The target is a PIN domain-containing protein.

Target sequence: MRYYLDTNVLIFFLLDNDQLSTDVFEIINDYSNSFYVSSIVVKEIIHLHKRGIIKESRFKTANDILSAIKKAGIEIKPLNEYHLIKYAEMIIPVHEHNDPNDHVIIAQAISDQMPIVSSDHQFKHYTHQGLNFIFNKR

Starting nanobody, numbered sequentially along the chain: QLQLVESGGGLVQAGGSLRLSCTASGSDLDMGWFRQGPGKEREFVAVILLSSGKEYYVDSVKGRFTISRDNAKNTLYLQMNSLKSEDTAVYYCAARRLEDYFFNYWGKGTRVTVSS

Backbone model:
Amino acid sequence: MRYYLDTNVLIFFLLDNDQLSTDVFEIINDYSNSFYVSSIVVKEIIHLHKRGIIKESRFKTANDILSAIKKAGIEIKPLNEYHLIKYAEMIIPVHEHNDPNDHVIIAQAISDQMPIVSSDHQFKHYTHQGLNFIFNKR
Amino acid sequence: QLQLVESGGGLVQAGGSLRLSCTASGSDLDMGWFRQGPGKEREFVAVILLSSGKEYYVDSVKGRFTISRDNAKNTLYLQMNSLKSEDTAVYYCAARRLEDYFFNYWGKGTRVTVSS
């Protein structure tokens, strides 16, 4: 099966498997599965690195992050017109969830008909709009 | 070269118990057990992380199987209790180095057959 990972789950997969729930750990270690991240997720992890939030000695440059994603067998999926059309049509509950990057990542997952793995329980608000949400309980 | 050698497989009646062992020729490894049943793809069974000692189990074995490690002997164990016919598989010891993301090192496997 094909899965999107959000930014935090990507970080947990690469750097801190202790933060993965048992069911997410099982999904990641089933090698019949394929894993994908939005280009927006890649932008976010690079941004966190530039801010000094990612404390990993193996990641000295942004290119080290990109290499780790590739070495982990994770495919980067660019944002496209169909994803943006879904984002424009999506009903966003701004009082519960006000993160524009998450909104786009969710729209991409819905548009591509792929489940997304996330630690953010607010993703539940999009399941009635076609999001298949897999919760990583930390 | 990292080598993993399994032992302890065999024929056992349903409801019985078996203990698998795996000796590693190296250290600083996350280690675990995977299995492949007849006509099935290989699946995750249990893993123990070196850094924290955190244990992961596939749901179908949770409460019945216990993974453990003796670091002094570089030996991984799987205690399998309340065995069921669906546990029939070749069990593989697997390891990864701490810088790796996949379990890249595999033993030859040990066969477990659970008879009714």
């Amino acid at each position: 099966m094909r899965y999107y990972l959000d930014t935090n789950v990507l970080i947990f997969f690469l750097l801190d498997n202790d933060q993965l729930s048992t069911d997410v750990f099982e999904i990641i270690n089933d090698y019949s599965n394929s894993f994908y991240v939005s280009s927006i997720v890649v932008k976010e992890i690079i941004h966190l690195h530039k801010r000094g939030i990612i404390k990993e000695s193996r990641f000295k440059t942004a290119n080290d992050i990109l290499s780790a994603i590739k070495k982990a067998g994770i495919e980067i999926k660019p944002l496209n017109e169909y994803h943006l059309i879904k984002y424009a049509e999506m009903i966003i509950p701004v009082h519960e969830h006000n993160d524009p990057n998450d909104h786009v990542i969710i729209a991409q997952a819905i548009s591509d008909q792929m489940p997304i793995v996330s630690s953010d329980h607010q993703f539940k608000h999009y399941t009635h709009q076609g999001l298949n949400f897999i919760f990583n309980k930390r | 070269q990292l080598q993993l050698v399994e032992s302890g497989g065999g024929l056992v009646q349903a409801g019985g118990s078996l203990r698998l062992s795996c000796t590693a020729s190296g250290s600083d490894l996350d280690m675990g057990w995977f299995r492949q049943g007849p006509g099935k793809e290989r699946e995750f069974v249990a893993v123990i992380l070196l850094s924290s000692g955190k244990e992961y189990y596939v749901d179908s074995v949770k409460g019945r199987f216990t993974i453990s490690r003796d670091n002094a002997k570089n030996t991984l164990y799987l205690q399998m209790n309340s065995l069921k016919s669906e546990d029939t598989a070749v069990y593989y010891c697997a390891a990864r180095r701490l810088e790796d993301y996949f379990f890249n090192y595999w033993g030859k496997g040990t066969r477990v057959t659970v008879s009714s």

All structures and binding outcomes here come from computation, not experiment.

## Positions 47 and 99

The first variant changes the binder's V to I at position 47, just before CDR2, and E to L at position 99, in CDR3. It is inferior by the score, so the starting design remains the parent sequence. V47 rests against target F25, while E99 only grazes target R58 and K71. The variant has no reliable placement, and neither substitution can be blamed alone.

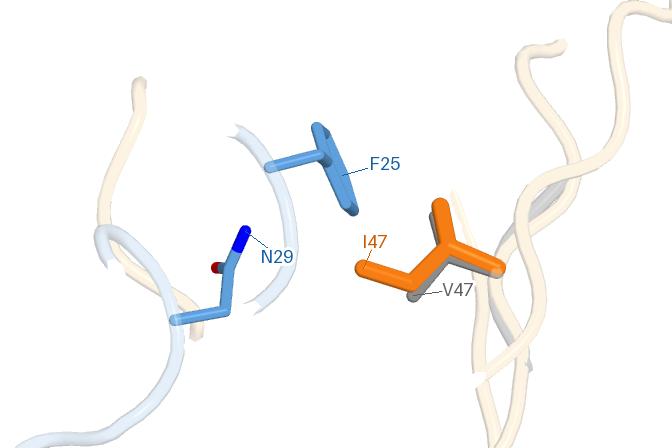
V to I at position 47 is overlaid on the parent pose, with the old side chain gray, the new one orange, and target F25 and N29 blue. In every panel, a dashed line is a polar contact in that particular model; a bond that most other predictions lack is treated as absent in the text.

## Positions 100 and 101

Pairing D to G at position 100 with Y to N at position 101 scores as inferior. In the parent sequence, D100 forms a salt bridge with target K71, and Y101 lies against target L14, K71 and A72. Removing both charge and ring may explain why no dependable complex emerges.

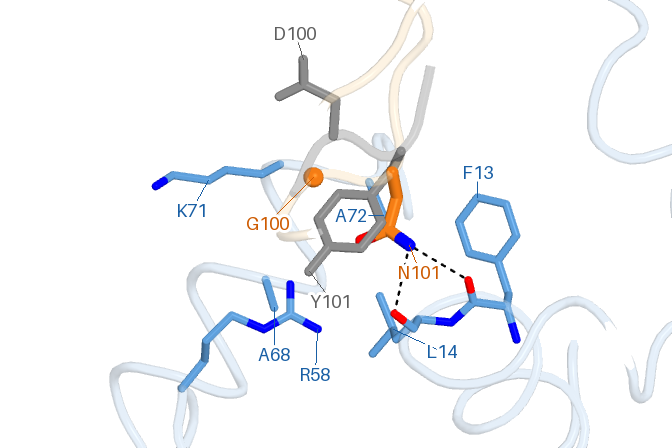
D to G at position 100 and Y to N at position 101 appear with target L14, K71 and A72.

## Positions 52 and 56

S to R at position 52, in CDR2, accompanies Y to N at position 56, just beyond it. The result is inferior. S52 hydrogen-bonds to target D18, while Y56 bonds to the backbone of target N17 and L20 and covers T22 and F25. Asparagine is probably too short to do all that, though the new contacts are uncertain.

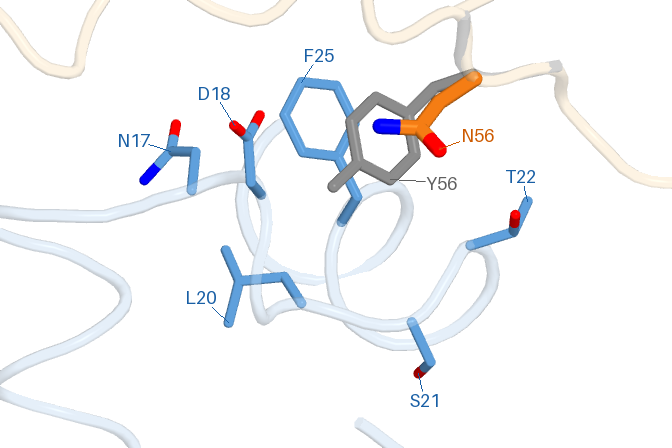
Y to N at position 56 is overlaid on the parent pose near target N17, L20, T22 and F25.

## Positions 56 and 101

With Y to T at position 56 and Y to N at position 101, the variant is inferior by the score. The tyrosines cover separate target patches, around F25 and A72. Small polar residues presumably cannot replace that surface, and no convincing arrangement is found.

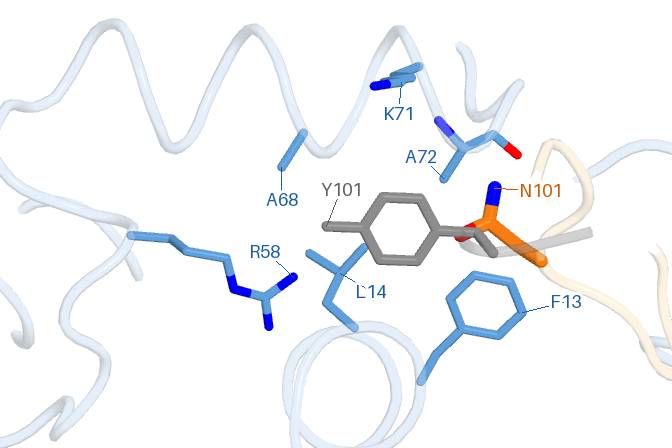
Y to N at position 101 is shown with target L14, K71 and A72.

## Position 103

On its own, F to I at position 103 proves inferior. This CDR3 residue leans on target N29 and hydrogen-bonds through its backbone to target Y31. Isoleucine keeps the backbone groups, suggesting that side-chain shape matters, although its placement is unresolved.

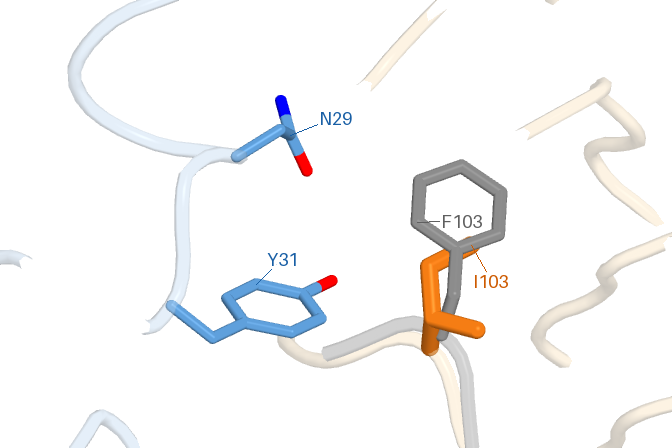
F to I at position 103 is superimposed on the parent pose beside target N29 and Y31.

## Positions 49 and 52

L to V at position 49 plus S to Y at position 52 gives an inferior score. L49 contacts target N17, next to the bond between binder S52 and target D18. Shortening one side chain and enlarging the other may spoil the fit of CDR2, but no trustworthy structure confirms this.

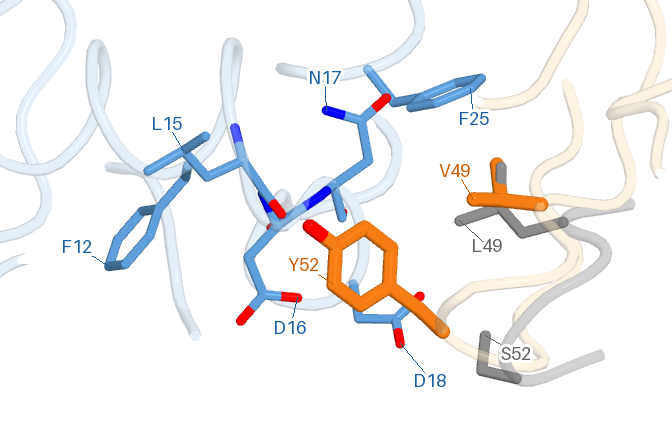
L to V at position 49 and S to Y at position 52 are overlaid on the parent pose near target N17 and D18.

## Positions 54 and 96

This variant carries K to R at position 54 and R to G at position 96. By the score, it is inferior. K54 hydrogen-bonds to the backbone of target D18 and L20, and R96 bonds to target N17. Arginine may fit differently, or glycine may loosen CDR3; the uncertain complex leaves both possibilities open.

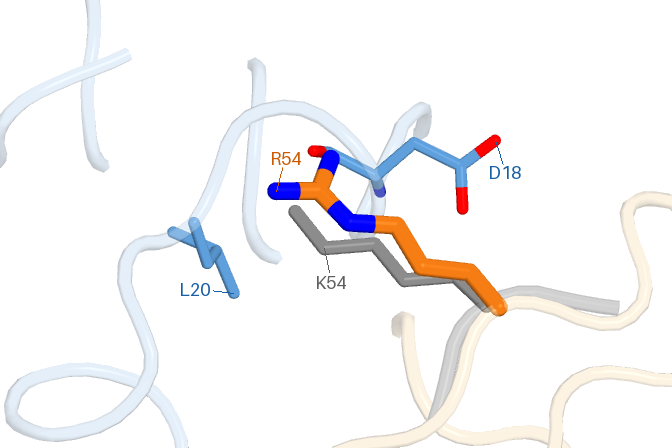
K to R at position 54 is laid over the parent pose beside target D18 and L20.

## Position 52

The single substitution S to E at position 52 is inferior to the parent sequence. A hydroxyl bonded to target D18 gives way to a longer, negative side chain. Repulsion is plausible, although the variant cannot be placed reliably.

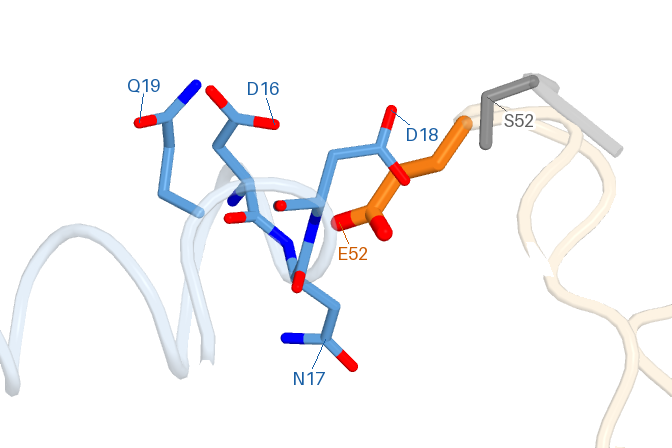
S to E at position 52 is overlaid on the parent pose near target D16 and D18.

## Positions 49 and 101

L to F at position 49 and Y to F at position 101 together score as inferior, leaving the starting sequence in place. The first adds bulk where leucine meets target N17; the second removes the hydroxyl from the ring against target L14, K71 and A72. The new contacts are unclear, and either change could be responsible.

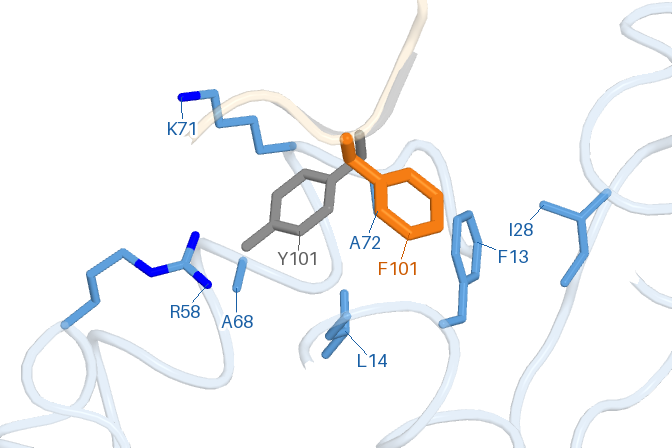
Y to F at position 101 is superimposed on the parent pose among target L14, R58, K71 and A72.

## Position 96

R to K at position 96 is superior by the score and enters the parent sequence. Arginine hydrogen-bonds to target N17, whereas lysine keeps the charge but only brushes that residue. The salt bridge from binder D100 to target K71 also disappears. These losses do not explain the gain, but they suggest that neither bond is essential.

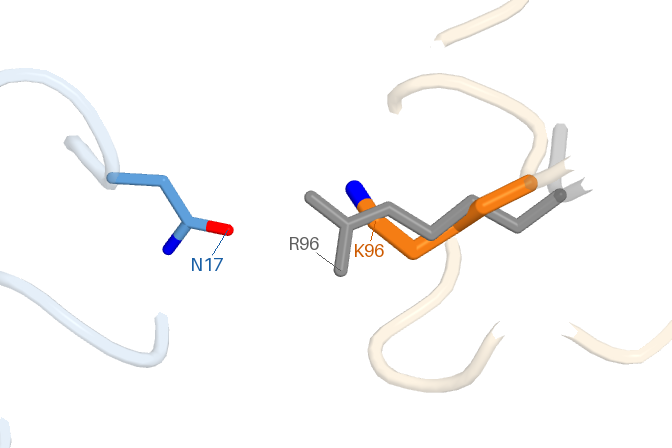
R to K at position 96 is shown beside target N17.

## Positions 99 and 102

Combining E to S at position 99 with F to R at position 102 yields a far superior score, and both are carried forward. Position 99 keeps the backbone hydrogen bond to target R58 seen in the parent sequence. R102 preserves phenylalanine's contacts with target Y31 and A72, reaches target F13, and bonds to the backbone of target I28. Binder Y101 also gains contact with target R58.

Arginine may suit this site because its long stem lies along nonpolar surface while its tip donates a hydrogen bond. Its contribution cannot be separated from that of S99.

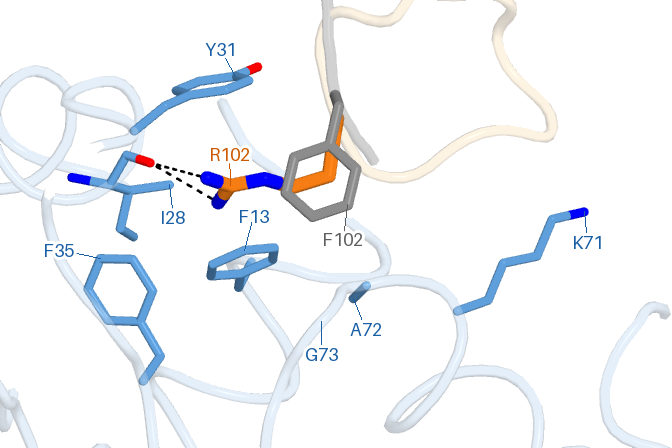
F to R at position 102 appears with target F13, I28, Y31 and A72.

## Position 47

Changing V to W at position 47 makes the design far inferior by the score, so valine stays. Valine sits against target F25, while the tryptophan variant finds no credible binding position. The large indole probably does not fit there.

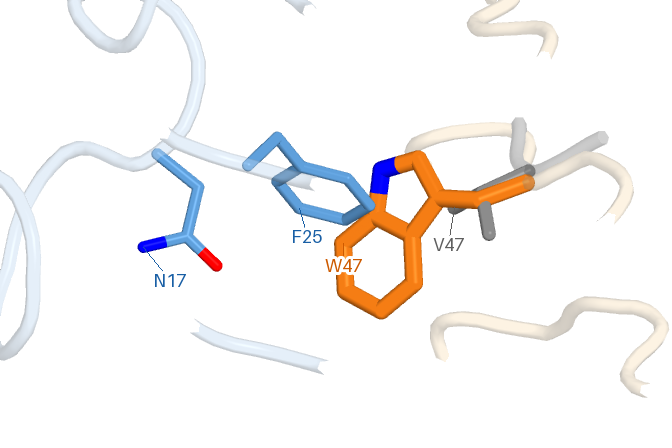
V to W at position 47 is shown with target N17 and F25.

## Positions 51 and 55

In CDR2, S to K at position 51 comes with E to L at position 55. The variant scores as superior and becomes the parent sequence. S51 only skims target D18, and K51, E55 and L55 make no persistent target contact. Binder S52 loses its hydrogen bond to target D18. The contacts do not account for the improvement, though a more positive loop might complement this acidic patch.

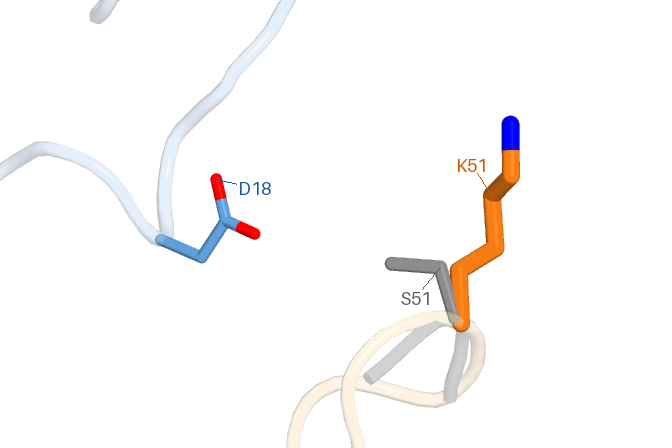
S to K at position 51 is shown with target D18.

## Positions 100 and 101

D to N at position 100 with Y to E at position 101 is far inferior and is not kept. In the parent sequence, Y101 nestles among target L14, R58, A68, K71 and A72, and hydrogen-bonds to R58. Glutamate retains only K71, forming a salt bridge. Position 100 trades a faint touch on target R58 for contact with L14, and binder W106 meets target Y31. These additions apparently cannot replace the ring's broad coverage.

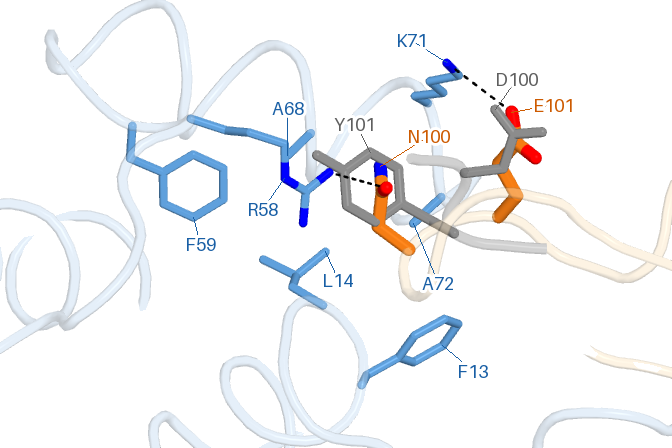
D to N at position 100 and Y to E at position 101 appear with target L14, R58 and K71.

## Position 101

Y to Q at position 101, made alone, is far inferior by the score, and tyrosine is retained. Glutamine touches target F13, L14 and A72 but loses R58, A68 and K71, while binder W106 again meets target Y31. This isolates the importance of Y101, probably because a flexible amide cannot fill the space of its ring.

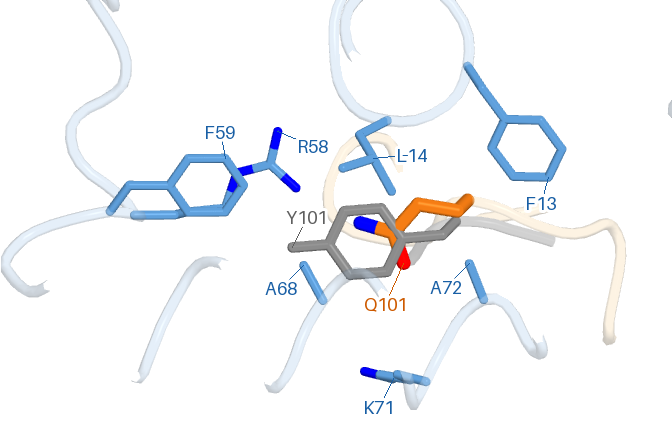
Y to Q at position 101 is shown among target F13, L14, R58 and A72.

## Positions 56 and 102

Y to S at position 56 joins R to K at position 102. The score is far inferior, and the parent sequence stands. Serine loses tyrosine's backbone bonds to target N17 and L20 and its contact with F25, scarcely reaching T22. Lysine keeps target A72 but loses F13, Y31 and the I28 bond.

Binder F103 also releases target N29 and Y31. Binder S52 exchanges packing for a hydrogen bond with target D18, and binder W106 contacts target Y31. The disruption thus spreads beyond both substitutions, and cannot be assigned to either alone.

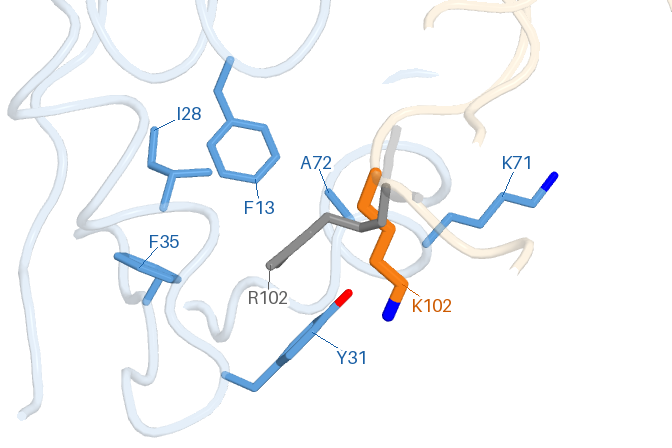
R to K at position 102 appears with target F13, I28, Y31 and A72.

## What the predictions favor

The best design carries S to K at position 51, E to L at position 55, R to K at position 96, E to S at position 99 and F to R at position 102. It is far superior to the start by the score, and its interface is confidently predicted.

Final sequence: QLQLVESGGGLVQAGGSLRLSCTASGSDLDMGWFRQGPGKEREFVAVILLKSGKLYYVDSVKGRFTISRDNAKNTLYLQMNSLKSEDTAVYYCAAKRLSDYRFNYWGKGTRVTVSS

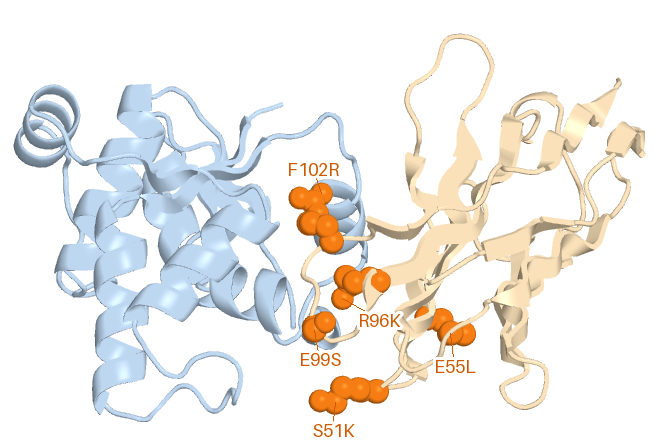
The final complex shows the target in pale blue and the binder in pale orange, with substituted side chains as orange spheres.

The predictions favor tyrosines at binder positions 56 and 101, each combining a broad ring with hydrogen bonding. Y56 spans target N17, L20, T22 and F25, while Y101, the more directly tested, occupies the patch around target L14, R58 and A72. Alongside it, they favor arginine at 102, reaching the target I28 backbone, together with serine at 99. Phenylalanine at 103 serves target N29 and Y31, and lysine is preferred to arginine at 96.

Around target F25, the modelled interface uses binder F44 and a compact V47. Near target N17 and D18, it uses binder L49, a small S52 and a positive K54, with K51 and L55 favored as a pair despite lacking steady contacts.

The predictions argue against great bulk at 47, an acid at 52, and smaller polar replacements for the tyrosines. Across these variants, preserving broad packing appears to matter more for predicted binding than keeping or adding a single salt bridge.